A binder for this site has to reconcile two kinds of chemistry. The target, a PIN domain nuclease from Capnocytophaga, offers a largely helical surface where leucines, isoleucines and alanines lie among lysines, an arginine and a few acids, so covering the hydrophobic part means accommodating charged neighbours too. Nothing here has been assayed: the structures and all effects on binding are a model's predictions.

The target sequence is: MIVIADSNIFFGSLIAPNGELASILKDKNMQFMAPDYIIEEVKDHLDTIKKKRKKDKTNRQILADLALLLKNITVVPLEDLSNKNIQKAFSIVKDIDEDDYPFIAMHLQYKHKIWSRDEDLIEGLTQKGYGHFFTSTEELKKHLYKKKK

The starting design, a 65-residue minibinder, is: MTVEEAKKLIDEQFDDPDTSDYDIKSGLYILRIAVDSDDDDDDSAANEELRAFVERREEELRRRQ

Predicted starting complex, target first:
Amino acid sequence: MIVIADSNIFFGSLIAPNGELASILKDKNMQFMAPDYIIEEVKDHLDTIKKKRKKDKTNRQILADLALLLKNITVVPLEDLSNKNIQKAFSIVKDIDEDDYPFIAMHLQYKHKIWSRDEDLIEGLTQKGYGHFFTSTEELKKHLYKKKK
Amino acid sequence: MTVEEAKKLIDEQFDDPDTSDYDIKSGLYILRIAVDSDDDDDDSAANEELRAFVERREEELRRRQ
Repeated sequence: MIVIADSNIFFGSLIAPNGELASILKDKNMQFMAPDYIIEEVKDHLDTIKKKRKKDKTNRQILADLALLLKNITVVPLEDLSNKNIQKAFSIVKDIDEDDYPFIAMHLQYKHKIWSRDEDLIEGLTQKGYGHFFTSTEELKKHLYKKKK
Repeated sequence: MTVEEAKKLIDEQFDDPDTSDYDIKSGLYILRIAVDSDDDDDDSAANEELRAFVERREEELRRRQ
């Protein structure tokens, strides 16, 4: 099962490295994809990540954690996404959150579902008929439970 | 998970034929951001070691192309 992870999955995993999101993201029975865009997103939100953590870390330490987190994740350059899919993704999502277009474009291109915790994005796209783009933490946990038998 | 574990990962990836050059480049890019980060911490010796590591591996990756 291949799943596209959005930026908030990475933020939550860096904030709580022993939490549920991090545990699922690191599970060897899952295969995750993410656009290289998430590297810039983490860089741009380092202060927020540090503020929400229980234990202090420097920017350098958080970025090392990101590098280790990505060791088992397929990172896709935005350049590999076709212009057609990028333009369609932007058109679909721009009135909700235009910064989410890389994840929508990856779904259009590779047909894998997006694991997101952004309720406004999910609800907005669901009202447009695109709710099927997404998977949930519950669905992933259910899949992983079956694999551990 | 430490900076030393991230460096070890990069070393292992260079020796792994199944790891793409882009994955290695992505890891090095993240560590480059870490080296260039405007942290006010006092661990300058560790940062200089990381910088030297990143610069060496970036050059090695360029030679492969």

The binder's first helix lies against target A64, L68 and K71. Its second runs from target V75 and P77 across I39 to L63, and the acidic loop that follows meets target T58, N59 and R60. Every mutation below is in the binder, and each step builds on the running best, initially this design.

We begin with D41→R, at a loop aspartate that forms a salt bridge with target R60. Following this mutation, the target is predicted to be bound less well than by the running best. No reliable pose emerges, but putting a positive charge beside an arginine plausibly turns attraction into repulsion. D41 stays.

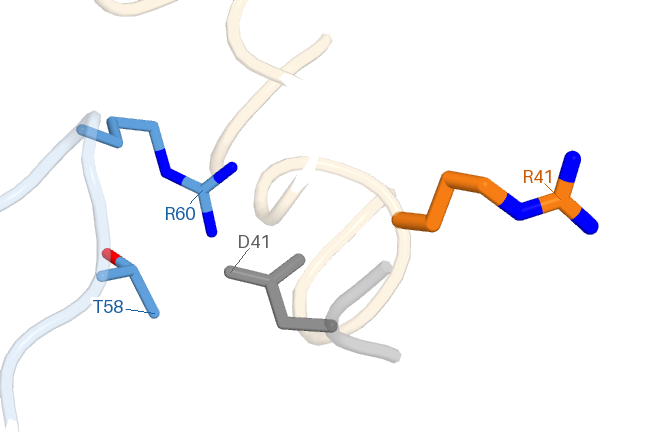
D41→R overlaid on the earlier design's pose near target T58 and R60, with the old side chain gray, the new one orange and target residues blue. Only one of the repeated predictions is pictured each time, with dashes for its possible hydrogen bonds; only those that persist from model to model count as bonds in the text.

D38→P changes a residue in the same loop that has no steady contact with the target. The mutant should bind more avidly than the running best, and it is carried forward. Proline makes no steady contact either, but binder D39 gains a salt bridge to target K50, and the backbones of binder S37 and M1 hydrogen-bond to target N59 and Q61, while binder A34 leaves R60. Proline restricts the backbone, so it may hold the loop in a useful shape.

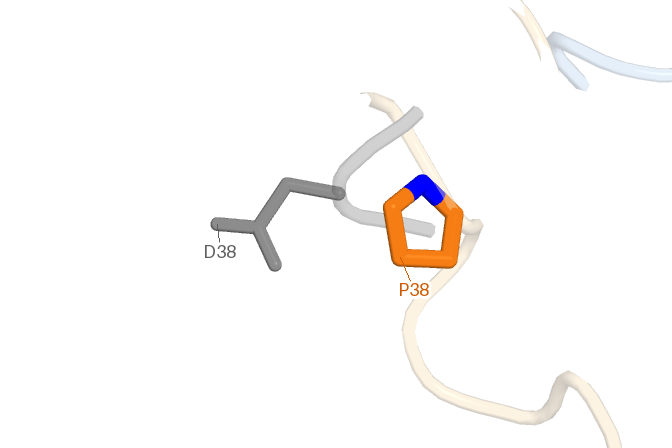
D38→P, with no target residue near enough to draw.

Next comes I33→F in the second helix, where isoleucine packs against target K43 and L63. Relative to the running best, predicted binding deteriorates sharply. The model cannot place this variant with confidence; I suspect the rigid ring fits poorly in a space suited to a compact, branched side chain. Isoleucine is retained.

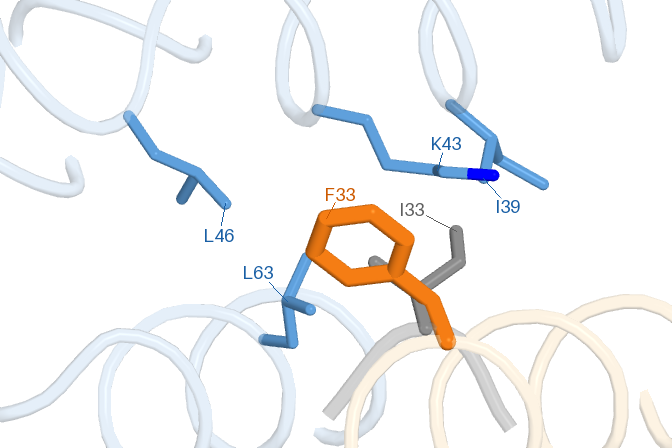
I33→F beside target I39, K43, L46 and L63.

In K7→I + L9→F + S44→P, only L9, in the first helix, starts with a steady contact, against target K71. With all three in place, the binder is predicted to outbind the running best, and they are kept. F9 lies on target A67 and L68, while I7 and P44 stay clear of the interface. A ring covering that hydrophobic patch is an appealing explanation, but this step cannot divide the credit.

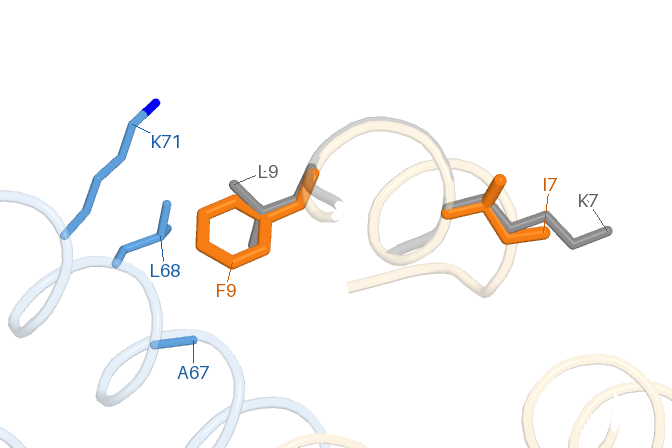
L9→F and K7→I, with target A67, L68 and K71.

Now consider I30→Y, at a second-helix isoleucine nestled among target I39, L63, L66 and A67. The prediction is a large loss of binding, with no trustworthy pose. Tyrosine probably brings too much bulk, and a polar hydroxyl, into a close-fitting aliphatic pocket. I30 remains.

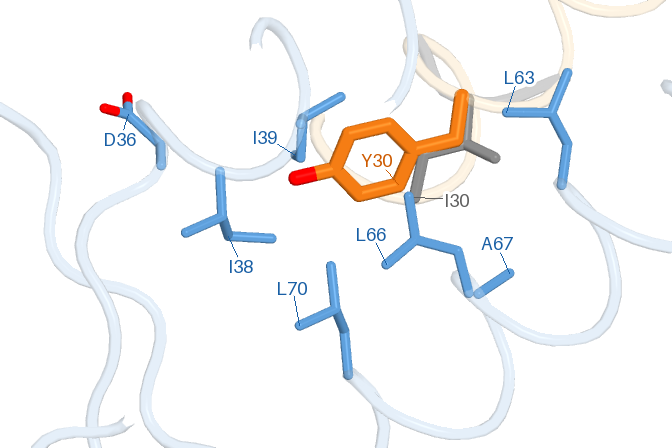
I30→Y superimposed on the earlier pose, among target residues including I39, L63, L66 and A67.

D42→E lengthens a loop acid that pairs with target R60. After this change, the target should be bound about as well as by the running best. Glutamate makes the same salt bridge, presumably because two flexible side chains can absorb an extra methylene. The mutation is not adopted.

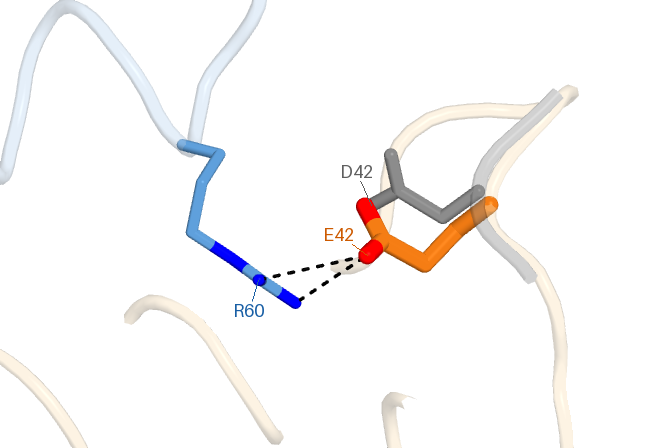
D42→E opposite target R60.

D39→S alters a loop residue that salt-bridges target K50, packs against T58 and N59, and hydrogen-bonds to the N59 backbone. This mutant is expected to bind far less avidly than the running best. Its pose is uncertain, but serine is shorter and uncharged, and probably cannot sustain that network. The aspartate stays.

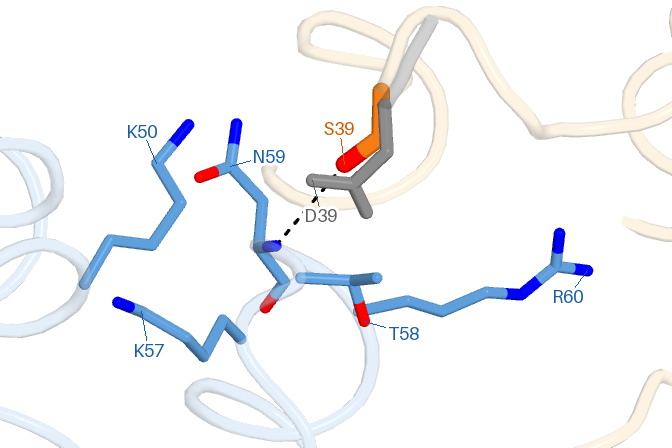
D39→S with target K50, K57, T58, N59 and R60.

D23→Q replaces a second-helix aspartate that has no steady partner on the target. Against the running best, modelled binding improves, and Q23 is carried forward. The glutamine hydrogen-bonds to the backbone of target L70. It reaches farther than aspartate, and its amide can donate a hydrogen bond to a carbonyl, which a charged carboxylate cannot; that likely explains the gain.

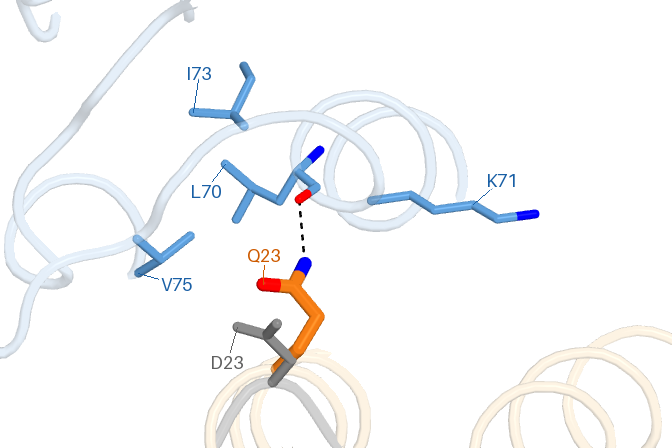
D23→Q near target L70, K71, I73 and V75.

I33→F + P38→S + D42→E combines changes to the isoleucine on target K43 and L63, the proline grazing N59, and the acid paired with R60. So altered, the binder is predicted to fall far short of the running best, and none is kept. F33 still contacts K43 and L63, E42 keeps its salt bridge, and S38 has no steady contact. Elsewhere, binder D39 and N47 lose hydrogen bonds to R60, although other contacts appear. I33→F is the main suspect, given its effect alone, but losing the proline may contribute.

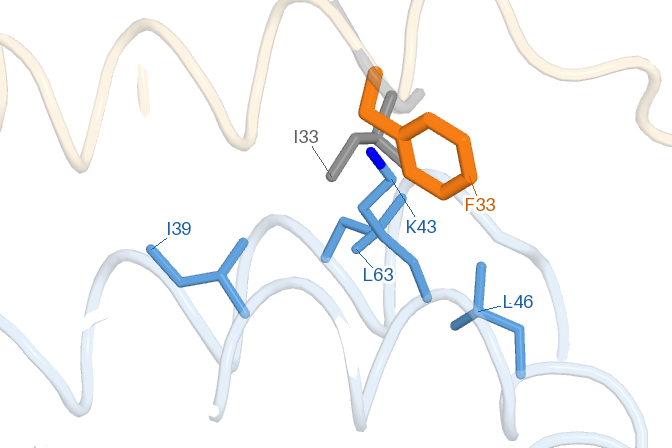
I33→F from the triple mutant, with target I39, K43, L46 and L63.

Take D40→P, at another loop aspartate without a steady target contact. The model finds essentially no effect on binding, so D40 stays. P40 also stays off the target; binder F9 picks up K71, while binder D39 loses a hydrogen bond to the R60 backbone. Any benefit of proline in this loop seems to depend on its position.

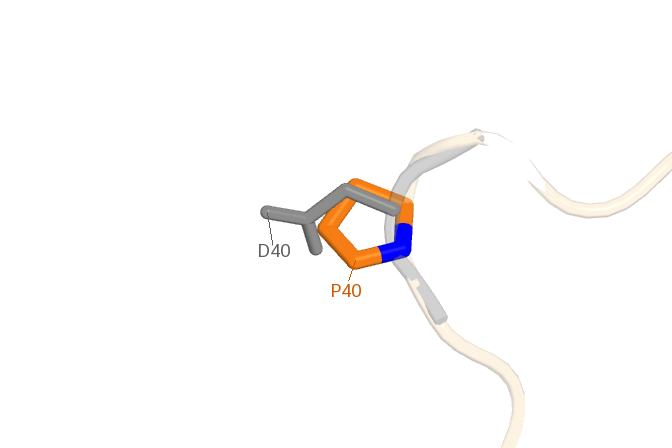
D40→P, with no target residue within drawing range.

Y22→K + I30→H + D39→E affects three separate contacts. Y22, in the second helix, hydrogen-bonds to target D36 and rests on V75 and P77; I30 fills the aliphatic pocket; D39 engages target K50 and T58 through R60. Following these mutations, the target is predicted to be bound much more weakly than by the running best, and no dependable pose is found. Losing an aromatic face, burying a polar ring and lengthening a well-placed acid could each hurt, but they cannot be separated here. All three are dropped.

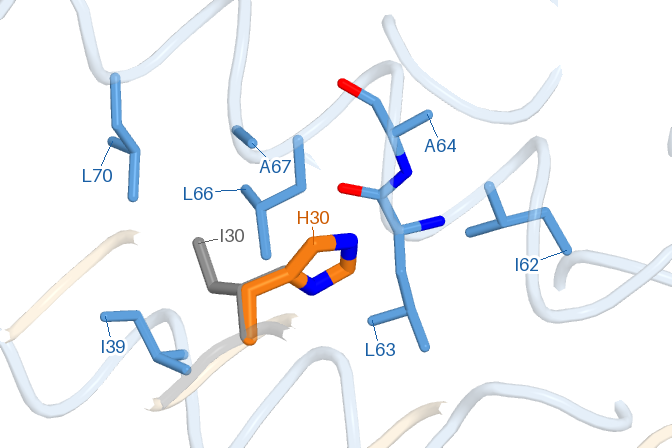
I30→H laid onto the earlier pose, among target residues including I39, L63, L66 and A67.

P38→A removes the loop proline, which only brushes target N59. The mutant should bind less avidly than the running best, so proline stays. Alanine has no steady contact, and binder D39 loses its packing on N59 and its hydrogen bond to the R60 backbone, though binder F9 and Q23 add contacts. Since proline outperforms both aspartate and alanine in the model, backbone restraint explains its advantage better than removal of charge does.

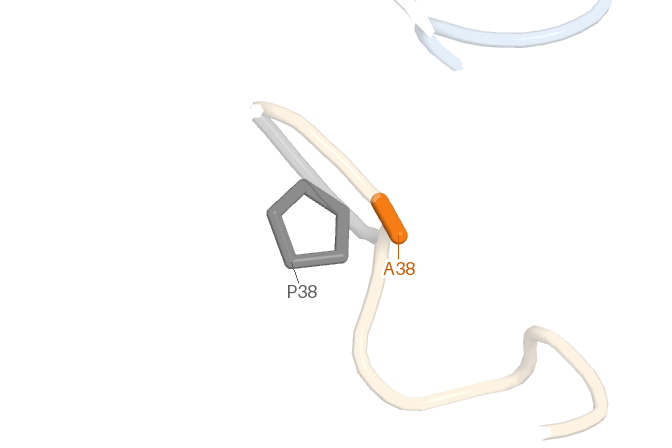
P38→A, with no target residue close enough to show.

D42→A removes the carboxylate that pairs with target R60. Predicted binding remains about level with the running best, which is unchanged. Alanine makes no steady contact, the bridge from binder D39 to K50 also lapses, and the binder M1 backbone gains a hydrogen bond to R60. With aspartate, glutamate and alanine nearly equivalent, the salt bridge from position 42 is probably worth little.

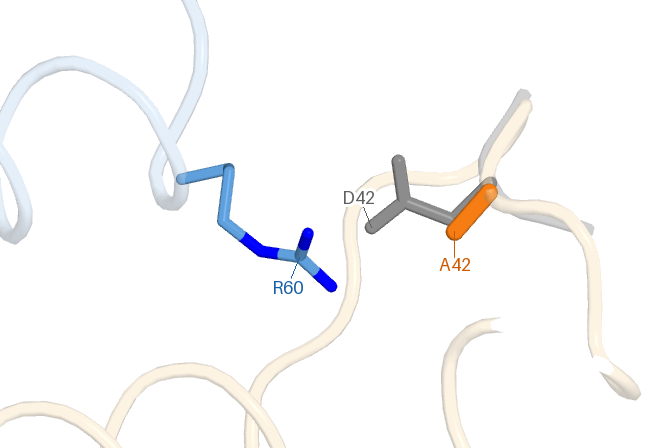
D42→A near target R60.

Q23→I exchanges the glutamine that hydrogen-bonds to the target L70 backbone. With isoleucine in place, the binder is expected to underperform the running best by a wide margin, and Q23 is retained. I23 makes no steady contact. It can neither reach as far nor donate a side-chain hydrogen bond, which supports the idea that this position needs a long polar donor.

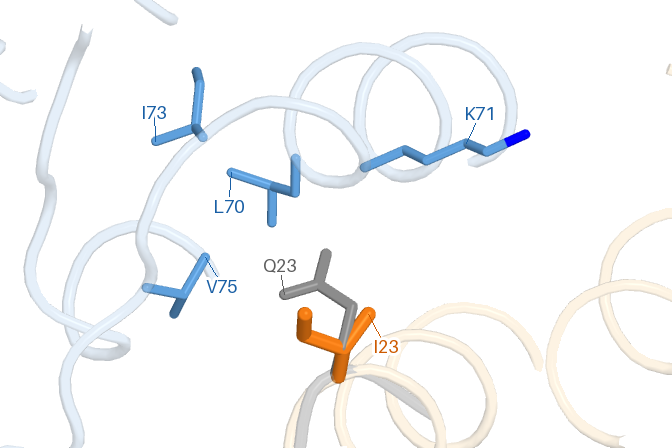
Q23→I with target L70, K71, I73 and V75.

Turn to S37→R, at a loop residue whose backbone hydrogen-bonds to target N59. The prediction is little or no change in binding, and serine stays. Arginine preserves that bond, packs against target K43 and hydrogen-bonds to its backbone, but it also brings two positive charges close together. The repulsion may cancel the added contacts.

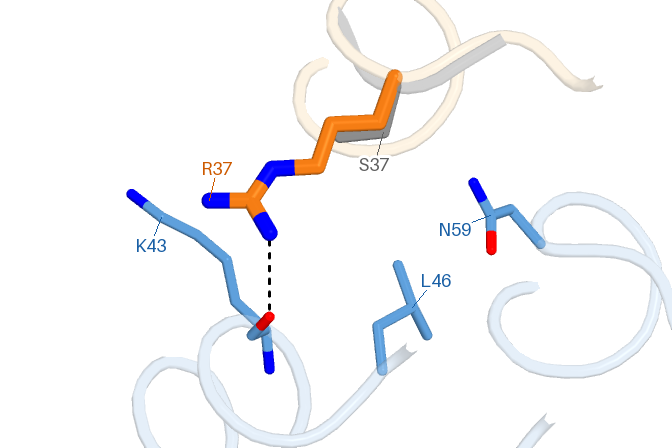
S37→R beside target K43, L46 and N59.

A6→L enlarges a first-helix alanine that began against target A64 but has no steady contact in the running best. After this mutation, the target should be bound better, and L6 is carried forward. Leucine packs on target R60 and A64, while binder M1, V3 and F9 gain contacts with L68, R60 and K71, respectively. Binder D39, D42 and N47 all lose polar contacts with R60. I infer that filling the gap seats the first helix well enough to outweigh those losses.

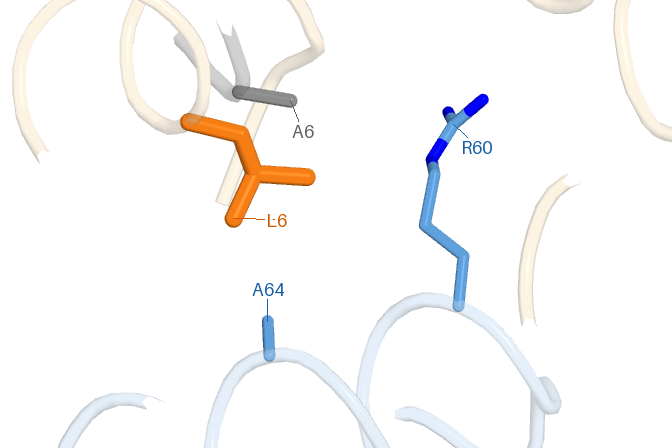
A6→L with target R60 and A64.

T19→L changes a residue in the loop before the second helix, with no steady target contact. This mutant is predicted to bind less avidly than the running best, so threonine stays. Leucine merely grazes target K71; binder M1 leaves L68, and binder D42 regains its bridge to R60. These shifts do not clearly explain the loss, though threonine may help shape the loop.

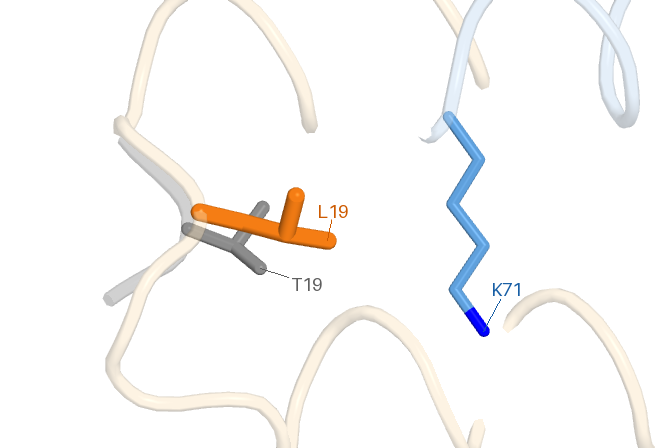
T19→L near target K71.

K8→E reverses a charge on the first helix, at a residue with no steady target contact. Relative to the running best, computed binding is about the same, and K8 stays. Glutamate finds no partner either, so the position is probably too far from the target's basic groups for its charge to matter.

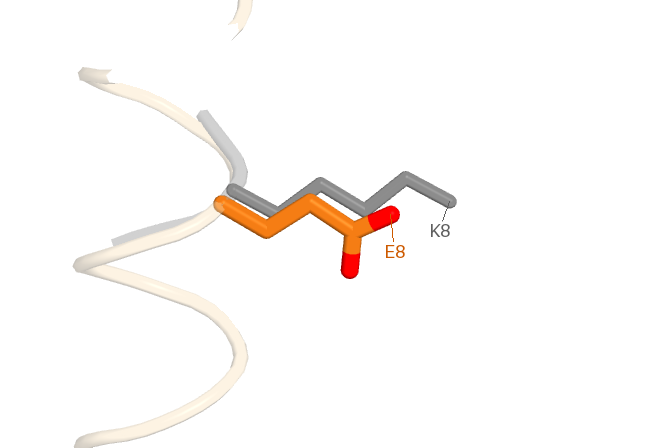
K8→E, with no target residue near enough to appear.

F9→I replaces the ring that lies across target A67, L68 and K71. With this change, the binder is predicted to underperform the running best, and phenylalanine is retained. I9 touches only K71, while binder L6 moves from R60 to A67 and the M1 backbone trades its hydrogen bond from Q61 to D65. The smaller side chain apparently cannot span the patch, which suggests that F9 contributed to the earlier triple mutant's gain.

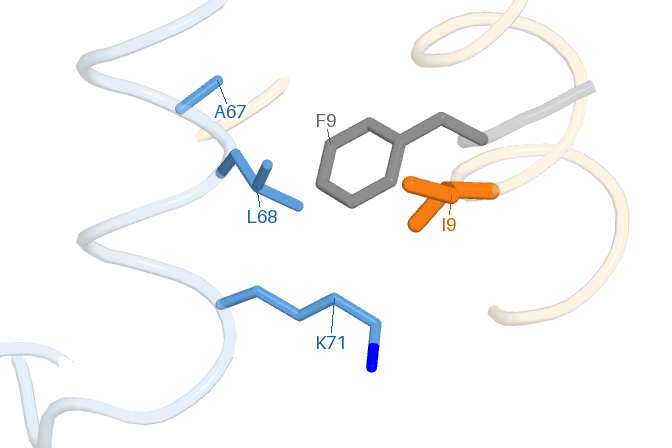
F9→I with target A67, L68 and K71.

The best design overall carries A6→L + K7→I + L9→F + D23→Q + D38→P + S44→P. It is predicted to bind far better than the starting design, and its interface is modelled with confidence.

Its sequence is: MTVEELIKFIDEQFDDPDTSDYQIKSGLYILRIAVDSPDDDDDPAANEELRAFVERREEELRRRQ

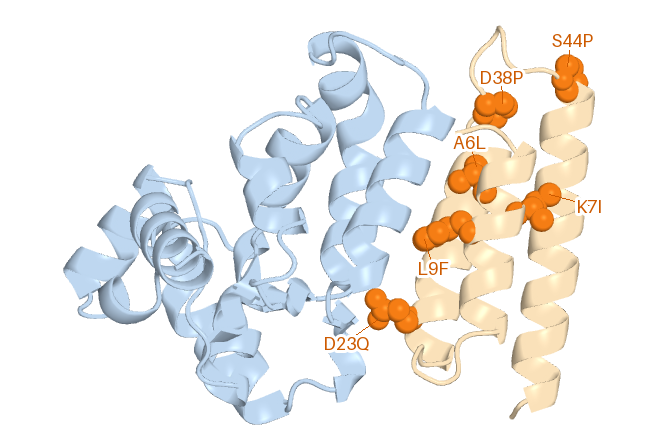
The whole final complex, with the target pale blue, the binder pale orange and side chains that differ from the start as orange spheres.

What the predictions favor against this target is a fitted hydrophobic centre with well-placed polar groups at its edges. Binder positions 30 and 33 suit isoleucine, against target I39, K43, L63, L66 and A67; aromatic rings there are best avoided. The first helix benefits from bulk, with leucine at 6 on target R60 and A64 and phenylalanine at 9 across A67, L68 and K71. Binder Y22 and Y29 combine packing with hydrogen bonds to target D36 and E40, though neither is tested alone.

At the edges, the model prefers glutamine at 23, reaching the backbone of target L70 and I73, over an acid or a hydrophobe. It favors aspartate at 39 against target K50, T58 and N59, with proline at 38 probably shaping the loop. Arginine at 41, near target R60, and leucine at 19 are disfavored, while the changes tried at 8, 37, 40 and 42 bring no predicted advantage.